Substitutions in a minibinder against a DUF4890 domain-containing protein

The target was a DUF4890 domain-containing protein from Chitinophagaceae.

Target sequence: MKKLLVLVAIFTTVLMSNANAQGGNFGDPAAMKARYLERTKPALIEKTKLSPELADKVLEISWEAQSKLRGPGMRDMSADERKKKQDEATTEATAKYKAIPLTADQIKAVNDFFEEQRQLRQQRQNGN

Starting minibinder: SLEEFVRSFARLVLAFERFEREAREEGYDDEYIEEIRDDFADEAEDQISEIKDLDDPETRAVIELMKEFFKENGFEKLVKLLN

Folding the sequences together gives this model.
């Protein structure tokens, strides 16, 4: 019972306070990227049938291409401008996929995979 | 230990709330906010796996508090994981 009361007090105090949050490497862009790559790679391989080595290269290229959409003030873009920027990012990534090289069928599968991922995120944003 | 877990999870929650708030204040788009939330959920799931098999009253009480936090913040997958 004493330990329970102490734990509840700690948990409550921490959840009520925003000051001095130190969550290890959470919020570090490099760590965020690493966790994204790790969790996305199995699904990418399953969908595209890429080797693990090709999947790593694809994920690096994809993350970098999307970085141009991860900036302050990007929420103020119109839907049309955001689509144009996304299309430009996909085009840039596609050129790099060709240079690996991936086949045309592999590139289509990769681009379809990332489009599906974006649509799933949009559904969550709309209240799902 | 349960105490170490609670401190670690509480730190994770505070860092997540700060990171999400700052990204929203700087005008990052909702898709990036969802990436932050996915990253938090992944980290939370890893931490939960370290206490999930404990079956004492203190651990159950902490789990109930975590479930309330996850419900309030829309992390339904994590609520199910703790059931």
């Amino acid at each position: 019972m004493k330990k329970l009361l102490v734990l509840v007090a700690i948990f409550t105090t921490v959840l009520m306070s925003n000051a001095n949050a130190q969550g290890g490497n959470f919020g570090d862009p490099a760590a965020m990227k690493a966790r994204y790559l790790e969790r996305t790679k199995p699904a990418l391989i399953e969908k595209t049938k890429l080797s693990p080595e090709l999947a790593d290269k694809v994920l690096e290229i994809s993350w970098e291409a999307q970085s141009k959409l991860r900036g302050p003030g990007m929420r103020d873009m119109s839907a049309d401008e955001r689509k144009k920027k996304q299309d430009e990012a996909t085009t840039e990534a596609t050129a790099k996929y060709k240079a690996i090289p991936l086949t045309a069928d592999q590139i289509k599968a990769v681009n379809d995979f990332f489009e599906e991922q974006r649509q799933l995120r949009q559904q969550r944003q709309n209240g799902n | 230990s349960l105490e170490e877990f609670v401190r670690s999870f509480a730190r994770l929650v505070l860092a997540f709330e700060r990171f999400e708030r700052e990204a929203r204040e700087e005008g990052y788009d909702d898709e990036y906010i969802e990436e932050i939330r996915d990253d938090f959920a992944d980290e939370a799931e890893d931490q939960i796996s370290e206490i999930k098999d404990l079956d004492d009253p203190e651990t159950r009480a902490v789990i109930e508090l975590m479930k309330e936090f996850f419900k309030e913040n829309g992390f339904e997958k994590l609520v199910k994981l703790l059931n």

All structures and binding outcomes here were predicted by computation, not measured in a lab.

The first step was D39M, in binder helix 2. The aspartate lay against target F26, M32 and R35 and formed a salt bridge with R35. The substitution was predicted to be very unfavorable for binding, so the starting design remained the baseline. The variant could not be placed reliably on the target. Methionine may have given up the charge pairing without fitting well enough to compensate.

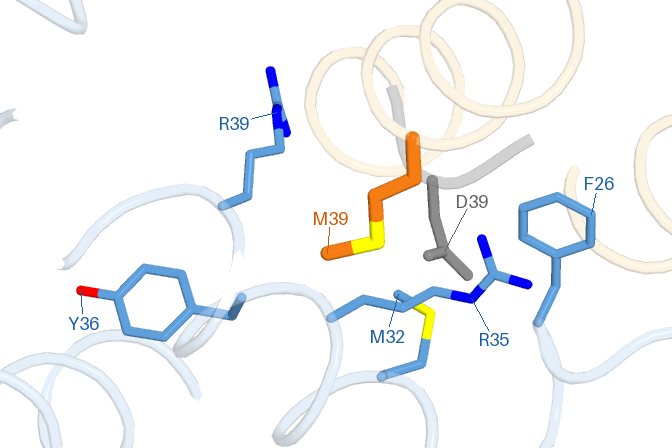
D39M near target F26, M32 and R35, with the old side chain gray, the new one orange and target residues blue. Here and below, any dashes link polar atoms that lie close in one sampled model; a bond that most other predictions lack is treated as absent in the text.

Step 2, A15Y, replaced a helix 1 alanine that touched target F26. It produced weaker predicted binding and was dropped. No dependable bound structure emerged, but a tyrosine ring plausibly needed more room than was available beside F26.

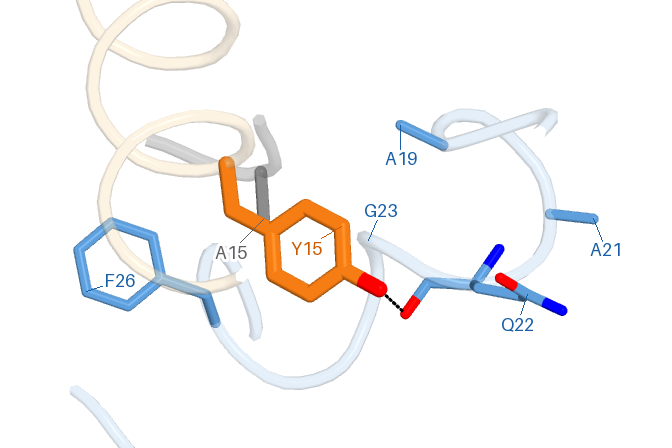
A15Y with target A21, Q22, G23 and F26.

Step 3 was Y28S, in the loop between binder helices 1 and 2. The tyrosine rested on target R70, G71 and P72, and its backbone hydrogen-bonded to R75. Predicted affinity turned out lower than the baseline's. The binding mode was uncertain, though serine was probably too small to cover that target loop.

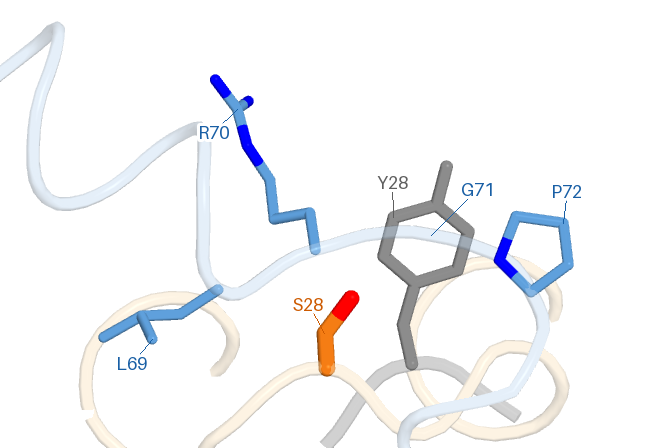
Y28S beside target R70, G71 and P72.

Step 4, D29N, changed the next loop residue, which contacted target M74 and R75 and paired with R82. Compared with the baseline, the variant was predicted to bind more weakly, and it had no well-defined placement. Asparagine keeps roughly the shape of aspartate without the charge, so losing the salt bridge was the likely cost.

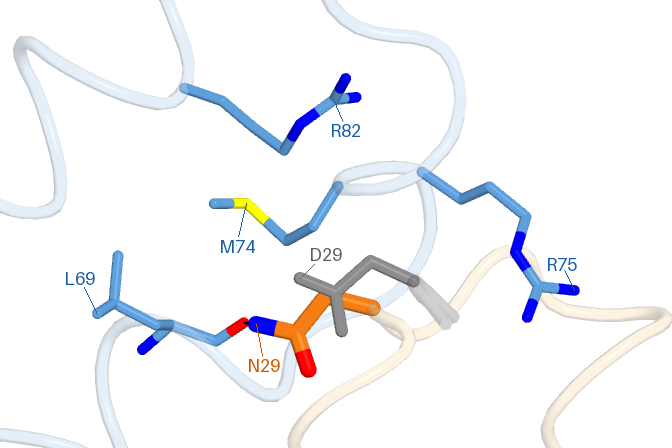
D29N with target M74, R75 and R82.

Step 5 was D39Y, again replacing the aspartate that touched target F26 and M32 and paired with R35. The binder carrying it outperformed the baseline in predicted binding and took its place. The tyrosine kept those neighbors, reached target N25 and A31, and hydrogen-bonded to the N25 backbone. Nearby, binder I36 gained contact with target F26. A broad ring with a polar tip apparently repaid the lost salt bridge in a way methionine could not.

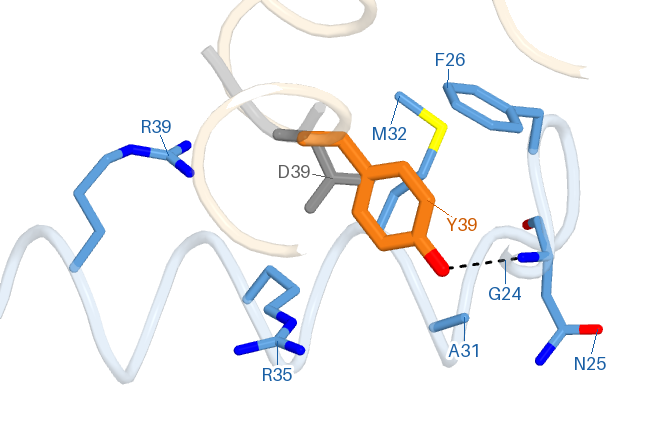
D39Y among target N25, F26, A31, M32 and R35.

Step 6 combined V6I+A10V+R11W in helix 1. Binder V6 touched target F11, binder A10 sat against target F11, V14 and L15, and binder R11 only grazed target V14 and A21 through G23. With these substitutions the modelled complex weakened greatly, leaving no trustworthy arrangement to inspect. All three added bulk, so crowding was plausible, but none could be blamed individually.

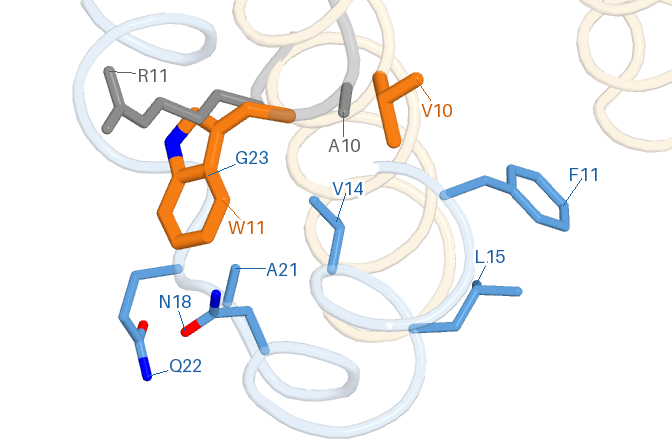
R11W and A10V near target F11, V14, L15 and A21.

Step 7 was F19R, at a helix 1 position lying against target F26 and G27. It was favorable for predicted binding, and the baseline became F19R+D39Y. Arginine touched the same residues, while binder D29 gained packing against target R75. Its long aliphatic stem could have stood in for the ring, but the contacts did not clearly explain the improvement.

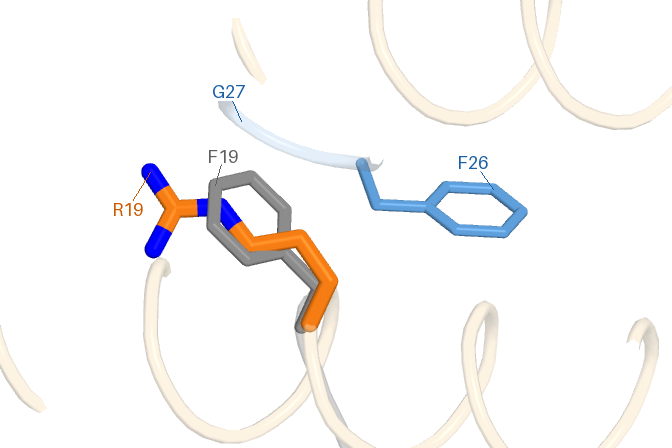
F19R against target F26 and G27.

Step 8, D42F, replaced a helix 2 aspartate that touched target R35 and formed a salt bridge with target R39. The result was weaker predicted binding. Phenylalanine still met both arginines, and its backbone hydrogen-bonded to R39, but the salt bridge disappeared, as did a backbone hydrogen bond between binder E26 and target G73. Here, charge seemed to be worth more than aromatic surface.

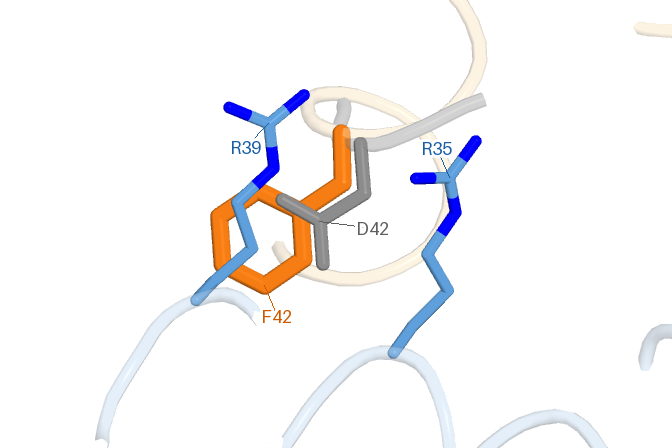
D42F with target R35 and R39.

Step 9 was E17Q+E31D+E35D. Binder E17, in helix 1, had no steady partner, while in helix 2, E31 paired with target R121 and E35 with target R70. Computed affinity came out higher, and all three substitutions joined the baseline. Binder Q17 only brushed the target. Binder D31 kept its salt bridge and added hydrogen bonds to target R121 and Q125, and binder D35 now bridged target R70 and R121. Helix 1 also gained contacts, including V13 with target V14, while the binder loop lost some backbone hydrogen bonds. The shorter acids may have fitted the arginines better, though no substitution was tested alone.

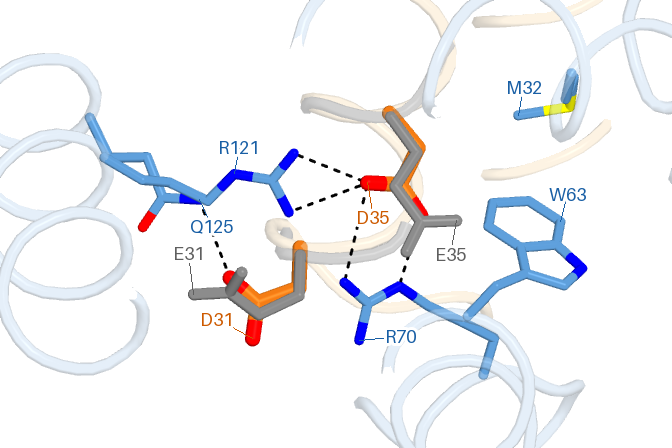
E31D and E35D with target R70, R121 and Q125.

Step 10, R19E, reversed the charge of the binder arginine resting on target F26. Against the baseline, this variant was the weaker predicted binder. Glutamate still touched F26, but binder D31 lost its salt bridge to target R121, and binder V13 left target V14. A shorter, negative side chain may have been a poor match in this already acidic binder.

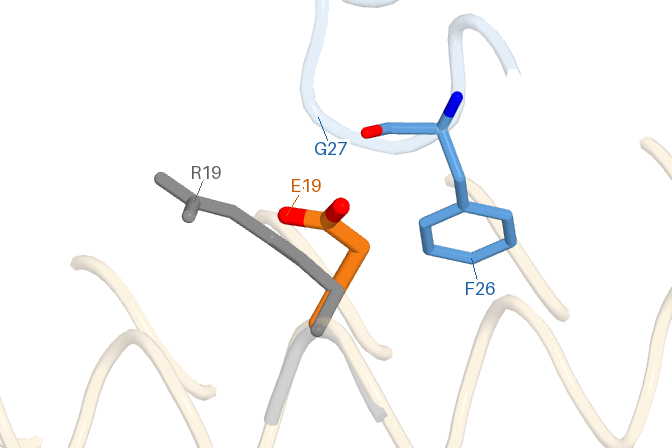
R19E beside target F26 and G27.

Step 11 was L14F+R19L+Y28P. Binder L14 had touched target V14, A19 and A21, binder R19 had met target F26, and binder Y28 had covered target G71 and P72. The design carrying these fell far short of the baseline in predicted binding, with no credible docking. Proline might have distorted the loop besides removing the ring, consistent with the Y28S result, but the other substitutions could also have contributed.

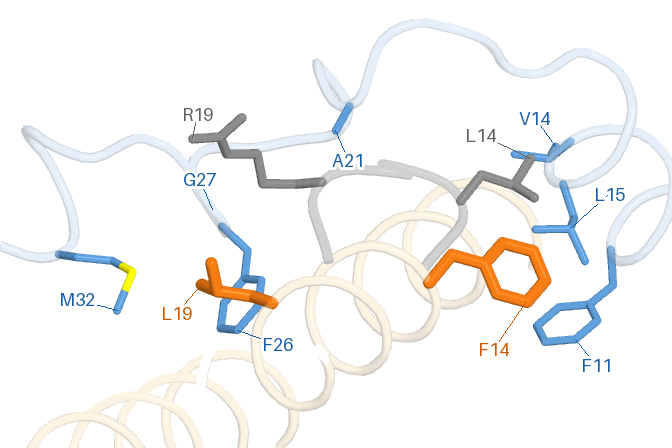
L14F and R19L near target V14, A21 and F26.

Step 12, E43H, replaced a helix 2 glutamate that formed a salt bridge with target R35. Owing to this substitution, the predicted complex weakened. Histidine lay against R35 and hydrogen-bonded to it, while helix 1 contacts shifted, including loss of the bond from binder R21 to target N20. A mostly neutral histidine probably could not match the attraction of a carboxylate.

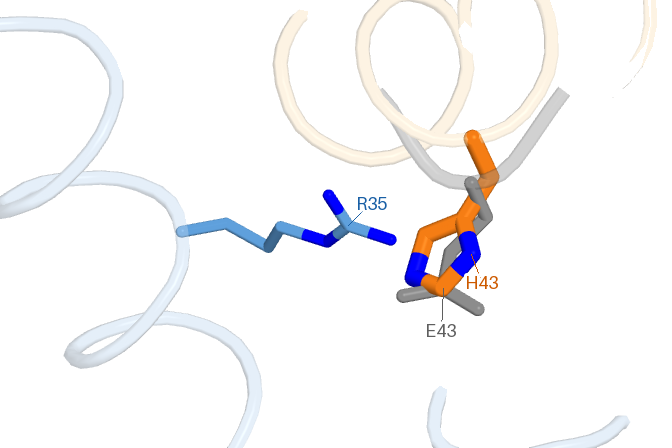
E43H next to target R35.

Step 13 was V62S, in helix 3, where the valine touched target F11. It was roughly neutral for predicted binding and was not carried forward. Serine made no lasting contact. Binder V6 and F9 also left target F11, but binder A10 met it and binder L14 reached target L15, suggesting that this hydrophobic patch could repack around a small loss.

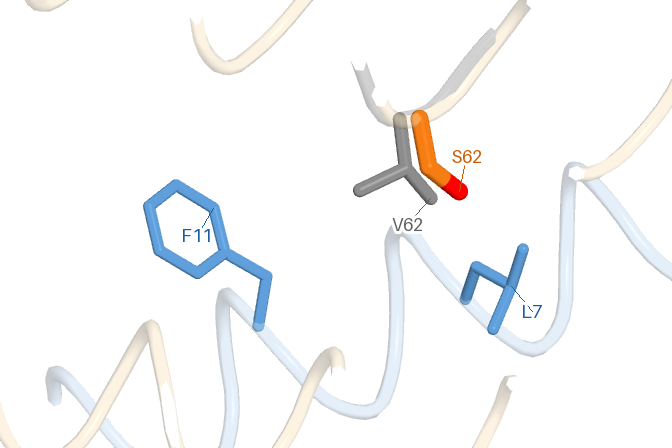
V62S with target L7 and F11.

Step 14 combined V13T+E26Q+D30T. Binder V13 sat on target V14 and L15, binder E26 skimmed target P72 and G73, and the backbone of binder D30 hydrogen-bonded to target Q125. Together the substitutions produced much weaker predicted binding, and the new contacts could not be read reliably. A hydroxyl in a nonpolar patch or the removal of two negative charges could each have hurt.

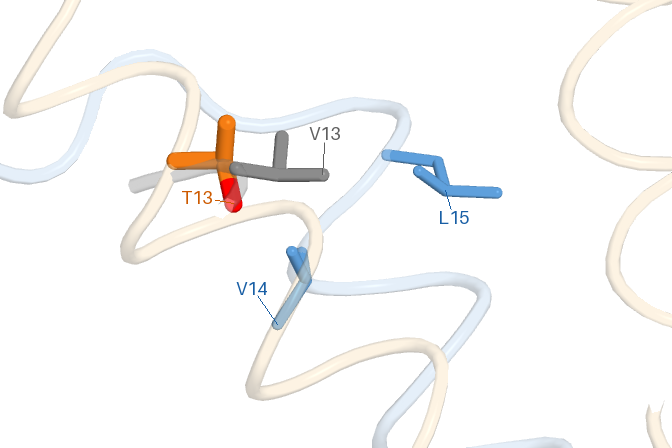
V13T near target V14 and L15, with the variant laid onto the earlier design's pose.

Step 15, Y32F, removed the hydroxyl from a helix 2 tyrosine lying against target R70. Predicted affinity was essentially unchanged, and the baseline kept its tyrosine. Phenylalanine maintained the R70 contact, so the hydroxyl appeared dispensable.

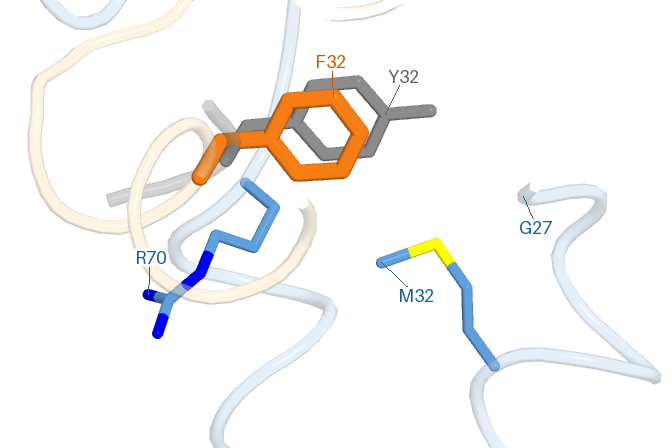
Y32F with target G27, M32 and R70.

Step 16 was L2Q+R19F+F40M. Binder L2 had no consistent target contact, while binder R19 and F40 both touched target F26. Relative to the baseline, the variant was predicted to bind far more weakly. Binder Q2 only grazed target K3 and L7. Binder F19 and M40 still met target F26, but binder L12 lost it, and the start of helix 1 gained contacts with target I10. Undoing F19R and removing the ring at position 40 may both have mattered, though their effects were not separated.

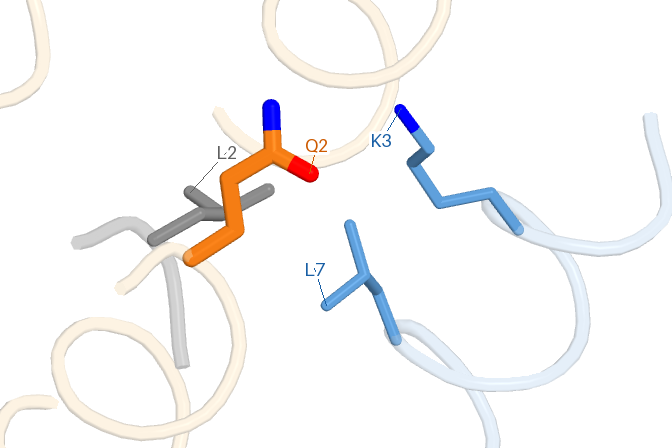
L2Q near target K3 and L7.

The best design overall was the one from step 9, E17Q+F19R+E31D+E35D+D39Y. It was predicted to bind far better than the start, with a confidently modelled interface.

Final minibinder: SLEEFVRSFARLVLAFQRREREAREEGYDDDYIEDIRDYFADEAEDQISEIKDLDDPETRAVIELMKEFFKENGFEKLVKLLN

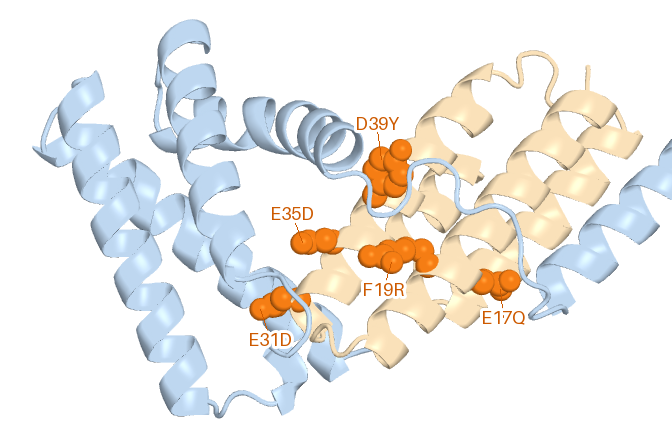
The whole final complex, with the target pale blue, the binder pale orange and side chains that differ from the start as orange spheres.

For this target, the predictions favored a binder that enclosed target F26, using L12, A15, F16, R19, I36, Y39 and F40. Binder position 15 did better small, position 19 preferred arginine to phenylalanine or glutamate, and position 39 preferred tyrosine to aspartate or methionine.

They also favored acids facing the target's arginines: binder D29 at target R82, binder D42 at target R39, binder E43 and D46 at target R35, and binder D31, E34, D35 and D38 around target R70, R121 and R124. Rings suited binder positions 28 and 32, against the target's R70 to P72 loop. Nonpolar residues on binder helices 1 and 3 covered target L7, F11, V14 and L15, with some tolerance at binder position 62.

The predictions argued against neutralizing binder positions 29, 42 or 43 and against removing the ring at 28. Less certainly, since those substitutions came in groups, they also disfavored extra bulk at binder positions 6, 10, 11 and 14, a polar residue at 13, and methionine at 40.